Scientist: The target is a bacterial protein with a transcriptional coactivator p15 (PC4) C-terminal domain, and the binder is a nanobody.

Target sequence: MATENKKPNKPLHKIRLGAIQADIWEQVPEKGQPFLTVSFTRSYKNNSDEWKNGHSFSQEHLDTLRDVTLEAKEWMRQHPLSKATAA

Starting nanobody: QVQLVESGGGLVQAGGSLRLSCAASGRTSDINTAGWFRQAPGKERESVAAIRWSYGITHYADSVKGRFTISRDNSKNTVYLQMNSLKPEDTAVYYCAAGSSSFSTYEEDYDYWGQGTQVTVSS

Computed backbone of the complex, before any changes:
């Protein structure tokens, strides 16, 4: 069975404002049309000085999260998937 | 290729205002995001404000919120930074930047850079 050279899964698009990031993903189901999803993270350093990503947001991050969300929504509106590829 | 030229810098007293302009020329249809960065002597360059080229969504560094406004004029391919209530810590070289992909506060996401314009705020 020829397995394609599978590249690491990575987002189709990324938005980074300060510590707040959105990743936009193309989801390709076995059947049906591809669709877009978005995930949001906040970067921080833990007590061991290692960078981590979290999914919770304090009050101080919410204005930036709003800006990231607005851009993600608009980017997704402008970049419709062109065609489904038969599975 | 895109060329960016800043203007409007200068010397101003604390509490004063300046308006920076950044004129874009060349293949401006490649621009999706524009922003202003600044670098004070001995410090790393930092994001000040960013704007989505087509739709005007903006983002500001916390240190300038409420005092600075980024805007653009679609007909002139020009981005502005209105700087009000200026403080001595705003003294820096201000750089206009433009990118083709991400809305971002990170320098590496910007493909084109102006040469910078000096802003000096005296006490």
């Amino acid at each position: 069975m020829a397995t394609e050279n599978k590249k690491p899964n990575k987002p189709l698009h990324k938005i980074r404002l300060g510590a707040i990031q959105a990743d936009i993903w193309e989801q390709v189901p076995e059947k049906g049309q591809p669709f877009l999803t978005v995930s949001f993270t906040r970067s921080y350093k833990n007590n061991s000085d290692e960078w981590k990503n979290g999914h919770s947001f304090s009050q101080e991050h919410l204005d930036t999260l709003r800006d990231v969300t607005l851009e993600a929504k608009e980017w997704m509106r402008q970049h419709p998937l062109s065609k489904a590829t038969a599975a | 290729q895109v060329q960016l030229v800043e203007s409007g810098g200068g010397l101003v007293q604390a509490g004063g205002s300046l308006r920076l302009s950044c004129a874009a020329s060349g293949r401006t249809s490649d621009i999706n995001t524009a922003g202003w960065f600044r670098q004070a002597p001995g410090k790393e360059r930092e994001s000040v404000a960013a704007i989505r080229w087509s739709y005007g969504i903006t983002h500001y560094a916390d240190s300038v919120k409420g005092r600075f406004t980024i805007s653009r004029d679609n007909s002139k391919n020009t981005v502005y930074l209105q700087m009000n209530s200026l403080k001595p810590e705003d003294t820096a070289v201000y750089y206009c930047a433009a990118g083709s992909s991400s809305f971002s506060t990170y320098e590496e996401d910007y493909d084109y850079w102006g040469q910078g314009t000096q802003v000096t705020v005296s006490s």

How does the starting design sit?

Colleague: Every structure and binding effect here comes from computation, not experiment. Residues are numbered sequentially along each chain, with no antibody scheme.

The nanobody's CDR3 runs along a target strand. F103 and T105 pair their backbones with the target's R16 and pack on L17, with F103 also reaching I15 and E71. S102 hydrogen-bonds to the K14 backbone, and T105 and Y106 to that of G18. Y106 lies against R16, which forms salt bridges with the binder's E108 and D109.

CDR2 covers the target's helical surface: R52 forms a salt bridge with E71, Y55 rests on E74 and Q78, I57 on L70, and H59 touches L17 and T64 and hydrogen-bonds to D67. Framework K65 pairs with the target's D63. This design is our initial reference.

Scientist: What does the mutation T105->D do?

Colleague: It is predicted to be damaging. The variant has no reliable pose, so its contacts can't be read. Threonine offers a hydroxyl and a methyl group beside the target's L17 and G18, and a charged carboxylate may suit that spot less well.

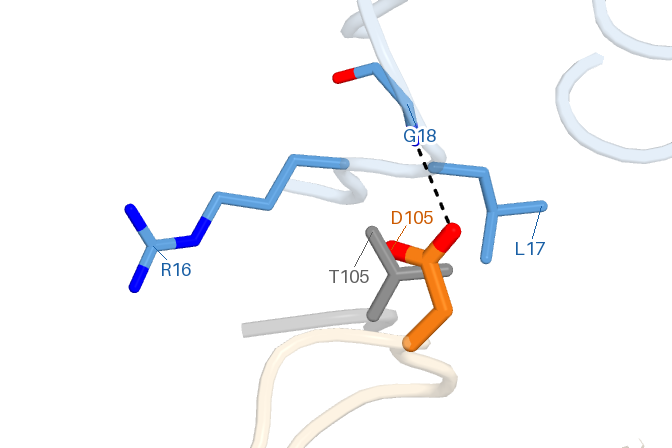
T105->D near the target's R16, L17 and G18, with the old side chain gray, the new one orange and target residues blue. In every panel, a dashed line is a polar contact in that particular model; the text counts only contacts that most of the models share.

Scientist: And R52->N + S102->W + Y106->K?

Colleague: A large predicted loss, again without a trustworthy pose. Asparagine lacks the charge that pairs with the target's E71, tryptophan is far bulkier than serine, and lysine puts a positive charge near the target's R16. Any of these could contribute.

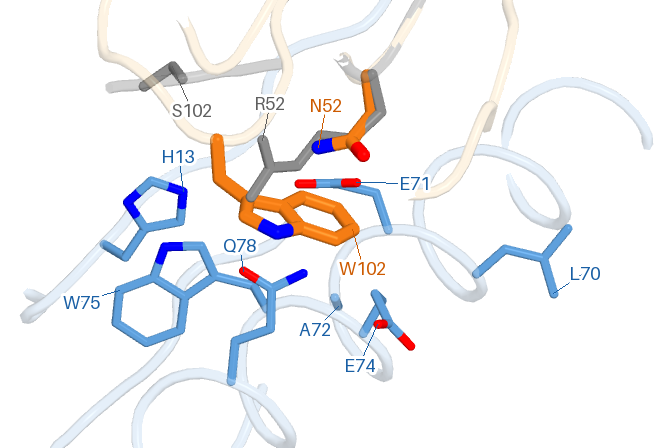
S102->W and R52->N laid onto the earlier design's pose, with target residues including H13, E71 and W75.

Scientist: What about A34->V + I57->L?

Colleague: The predicted effect is positive, and this becomes the reference. In CDR2, L57 keeps the packing on the target's L70 and also reaches E71. Position 34, in CDR1, has no stable target contact before or after. Leucine's shape may help, or valine may support the loops indirectly; this step can't separate them.

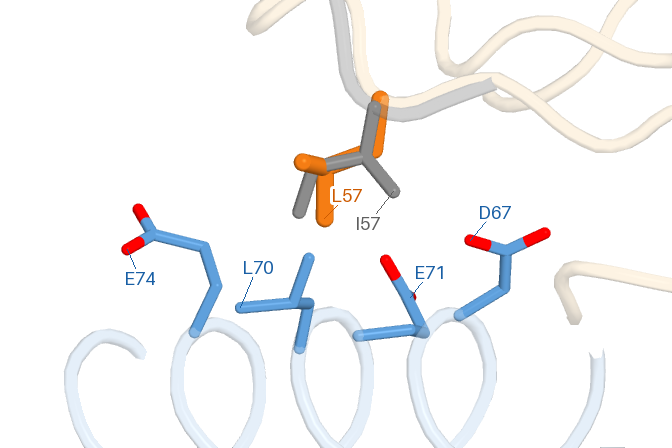
I57->L beside the target's D67, L70, E71 and E74.

Scientist: How does T105->G fare?

Colleague: It is predicted to be severely damaging, and no dependable pose emerges. Glycine removes the side chain that lies on the target's L17, and its flexibility probably loosens the backbone pairing with R16.

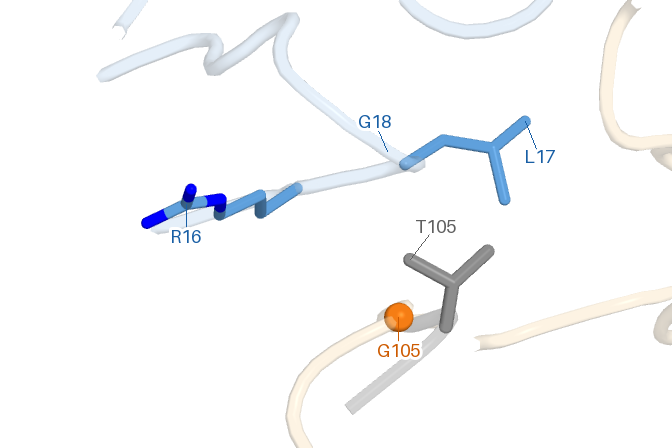
T105->G with the target's R16, L17 and G18.

Scientist: Next, R52->N + F103->Y + T105->D?

Colleague: A predicted loss. N52 only grazes the target's E71, so that salt bridge is gone. Along the strand, D105 keeps threonine's contacts here, and Y103 adds backbone pairing with K14 and packing on I15. But the binder's H59 lets go of T64 and D67, and K65 of D63. The new strand contacts apparently don't compensate for the weaker hold on the helices.

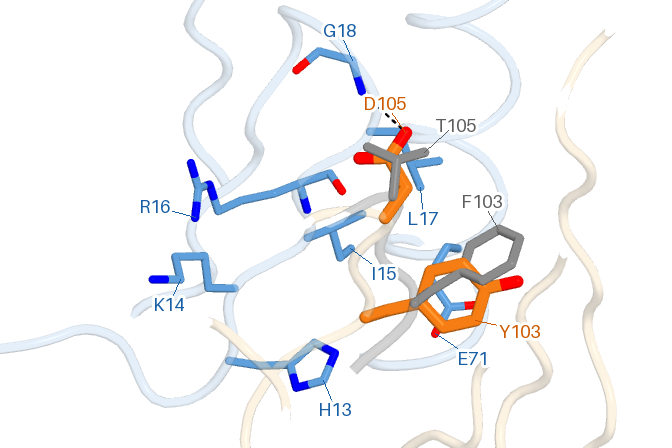
F103->Y and T105->D with the target's H13 through G18 and E71.

Scientist: What happens with L57->V + F103->Y + E108->D?

Colleague: The predicted effect is strongly negative, with no credible pose. Valine shortens the side chain on the target's L70, tyrosine adds a hydroxyl near L17 and E71, and aspartate has less reach toward R16. Each looks conservative, and I can't say which matters most.

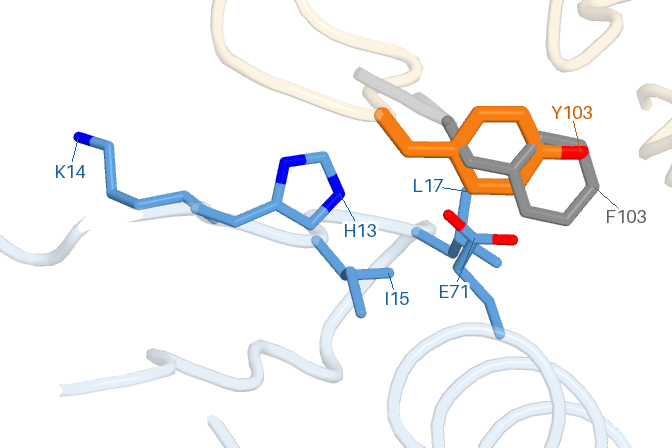
F103->Y among the target's H13, K14, I15, L17 and E71.

Scientist: And S101->A + T105->G?

Colleague: Another large predicted loss, with the pose unresolved. The binder's S101 only brushes the target's H13 in the reference. Since T105->G does similar harm alone, the glycine could account for this.

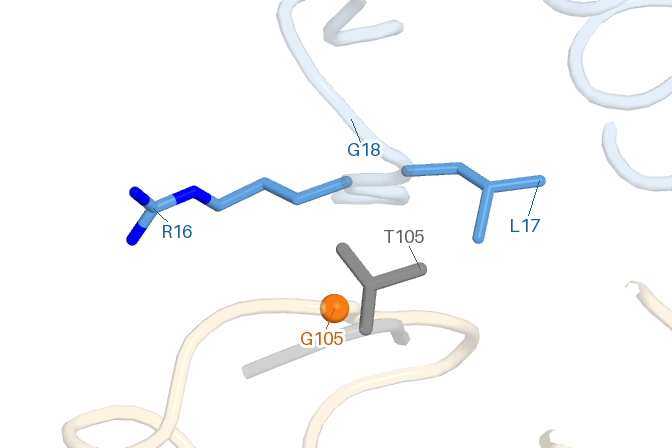
T105->G beside the target's R16, L17 and G18.

Scientist: How about R52->M + S102->V + Y106->D?

Colleague: That is predicted to be very damaging, and the binder can't be placed with confidence. Methionine can't form a salt bridge with the target's E71, and valine removes a hydroxyl near H13 and K14. Aspartate might attract R16, but lacks the ring that covers R16 and G18. Their separate effects are unknown.

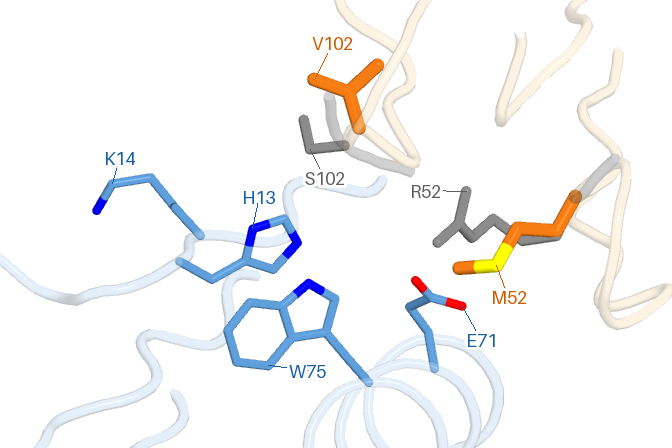
R52->M and S102->V laid onto the earlier design's pose, near the target's H13, K14, E71 and W75.

Scientist: What does Y106->W do alone?

Colleague: The predicted effect is negative. Tryptophan keeps tyrosine's contacts with the target's R16 and G18 and also reaches W51, while F103 gains backbone pairing with K14. In CDR2, however, Y55 loses its packing on E71, L57 on L70, and H59 on T64. My inference is that the larger ring shifts the binder away from the helices.

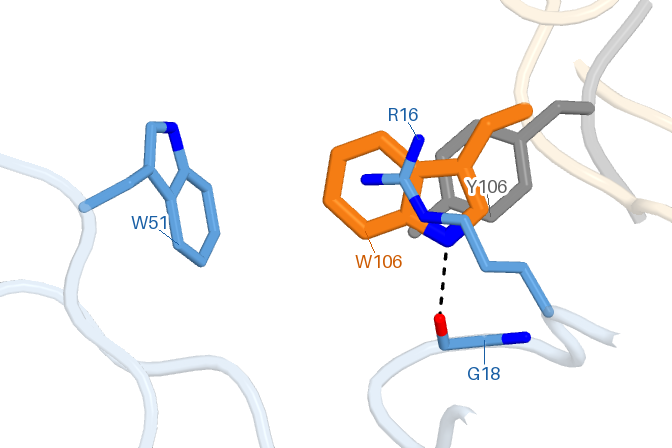
Y106->W with the target's R16, G18 and W51.

Scientist: And T105->V?

Colleague: A large predicted loss, with no reliable pose. Valine has nearly threonine's shape, with a methyl in place of the hydroxyl. That suggests the hydroxyl matters, plausibly for the hydrogen bond to the target's G18 backbone.

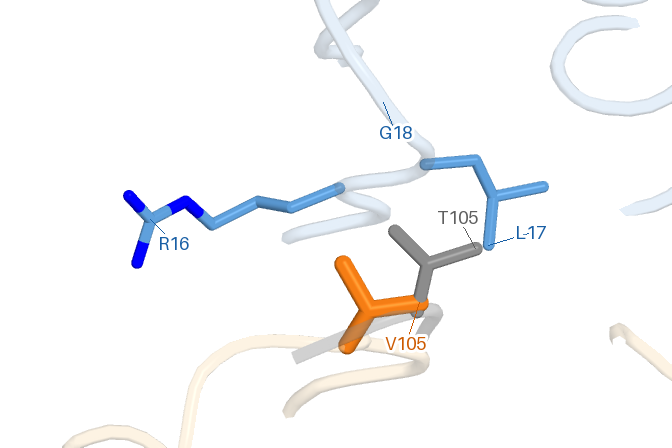
T105->V near the target's R16, L17 and G18.

Scientist: What about S101->D + T105->I?

Colleague: This pair is predicted to be strongly damaging. I105 still pairs with the target's R16 and packs on L17, but the bond to G18 disappears. D101 gains hydrogen bonds to H13 and K14, and other binder residues add contacts there too. Meanwhile L57 leaves L70, and H59 loses T64 and D67. Again, extra strand contacts seem a poor trade for helical ones.

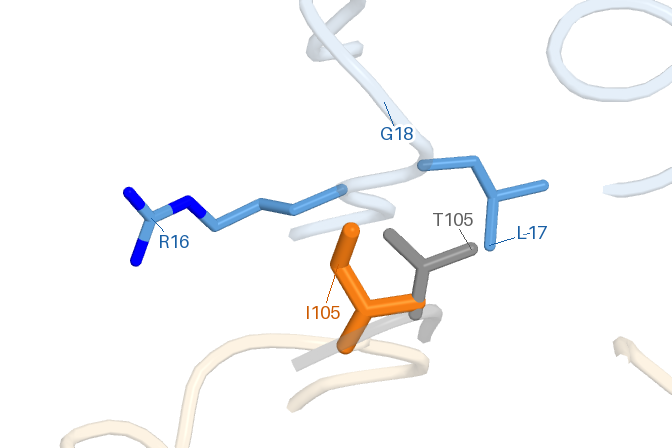
T105->I with the target's R16, L17 and G18.

Scientist: How does F103->I fare?

Colleague: It is predicted to be advantageous and joins the reference. Isoleucine still packs on the target's L17 and E71, though this position no longer pairs its backbone with R16. CDR2 adjusts: R52 gains packing on E74 and a hydrogen bond to Q78, and L57 reaches E74, while Y55's contacts with E71 and R52's packing on it drop away. A smaller hydrophobic side chain may let the binder settle better between strand and helix.

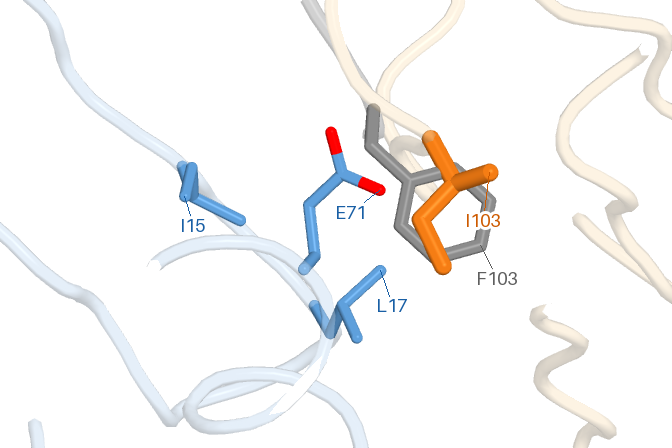
F103->I among the target's I15, L17 and E71.

Scientist: Next, S102->F + T105->L + E108->Q?

Colleague: The predicted effect is sharply negative, and the pose is uncertain. In the current reference, S102 hydrogen-bonds to the target's H13 and E71, which a phenylalanine side chain can't do. Leucine removes the hydroxyl at 105, and glutamine removes a charge facing R16. All are plausible causes.

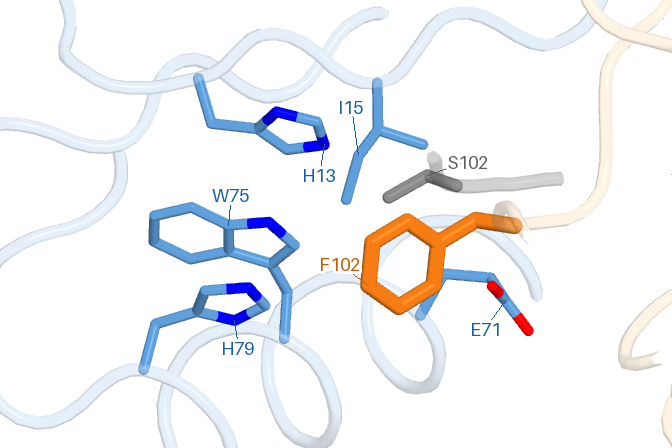
S102->F with the target's H13, I15, E71, W75 and H79.

Scientist: And T33->H + Y55->G + L57->I?

Colleague: A predicted gain, so all of these enter the reference. Position 57 returns to isoleucine, keeping the target's L70 and E74 and adding E71. G55 gives up tyrosine's packing on E74, and position 33 in CDR1 makes no lasting target contact either way. Glycine may ease the CDR2 turn, but the contacts don't establish which mutation helps.

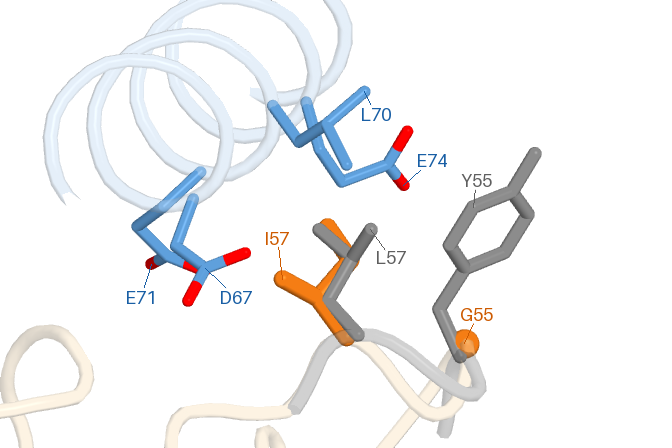
L57->I and Y55->G near the target's D67, L70, E71 and E74.

Scientist: What happens with I103->V + T105->V?

Colleague: A large predicted loss, with no convincing pose. V103 offers less surface to the target's L17 and E71, but T105->V is already very damaging alone in an earlier reference, so this says little about position 103.

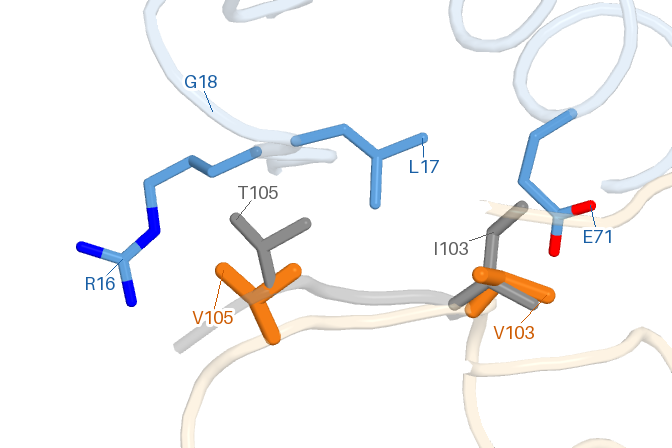
I103->V and T105->V with the target's R16, L17, G18 and E71.

Scientist: How about R52->F + S54->G?

Colleague: It is predicted to be highly damaging. F52 still packs on the target's E74, but loses arginine's salt bridge and packing with E71 and its hydrogen bond to Q78. G54 gives up only a glancing contact with Q78. Losing the positive charge against this acidic helix is the likelier cause, though it isn't isolated.

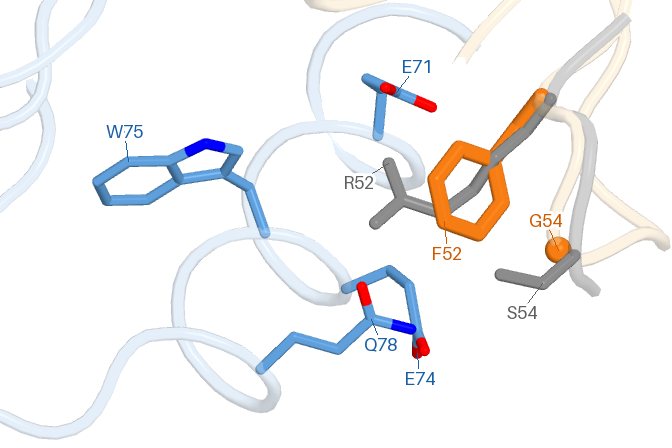
R52->F and S54->G beside the target's E71, E74, W75 and Q78.

Scientist: And R52->G + S101->T + S104->R?

Colleague: The predicted effect is strongly negative, without a reliable pose. Glycine removes the side chain that holds the target's E71, E74 and Q78. The binder's S104 hydrogen-bonds to the R16 backbone, and an arginine there could bring crowding and charge repulsion. The part played by T101, near H13, is unclear.

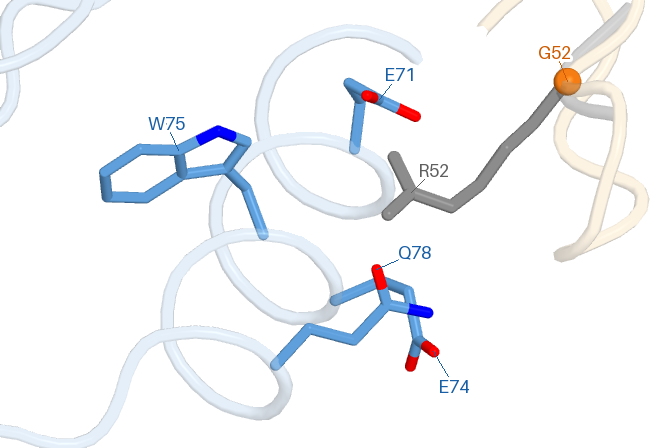
R52->G laid onto the earlier design's pose, with the target's E71, E74, W75 and Q78.

Scientist: What does S101->F do?

Colleague: It gives a large predicted loss. Serine and phenylalanine both only skim the target's H13, so the contacts don't explain it.

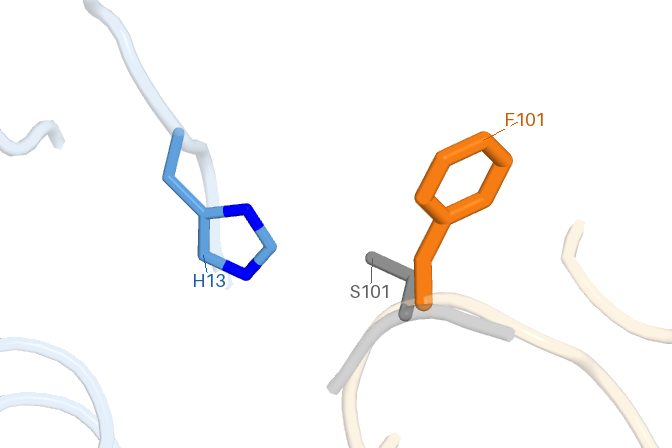
S101->F near the target's H13.

Scientist: Which design comes out best overall?

Colleague: The reference carrying T33->H + A34->V + Y55->G + F103->I, with position 57 back at its original isoleucine. Its modelled interface is confident, and it is predicted to bind far better than the start.

Final nanobody: QVQLVESGGGLVQAGGSLRLSCAASGRTSDINHVGWFRQAPGKERESVAAIRWSGGITHYADSVKGRFTISRDNSKNTVYLQMNSLKPEDTAVYYCAAGSSSISTYEEDYDYWGQGTQVTVSS

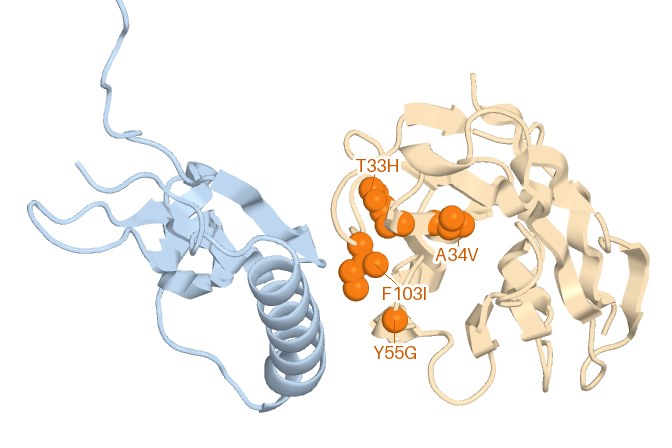
The whole final complex, with the target pale blue, the binder pale orange and side chains that differ from the start as orange spheres.

Scientist: So what does this target want from a binder?

Colleague: The predictions favor holding the strand and the helices together. Along the target's R16, L17 and G18, they favor threonine at binder position 105, tyrosine over tryptophan at 106, and isoleucine over phenylalanine at 103. The best design also keeps small serines at 101, 102 and 104, and acidic E108 and D109 against R16.

On the helices, they favor arginine at 52 for the target's E71, E74 and Q78, and isoleucine or leucine at 57 on L70, although these positions change only alongside others. H59 and K65 supply polar partners for D67 and D63 but are never varied, and an aromatic ring at 55 appears dispensable.

The predictions argue against replacing T105, even with similarly shaped valine, against removing the charge at 52, and against a bulky ring at 101. They also disfavor gaining strand contacts at the expense of CDR2's hold on the helices.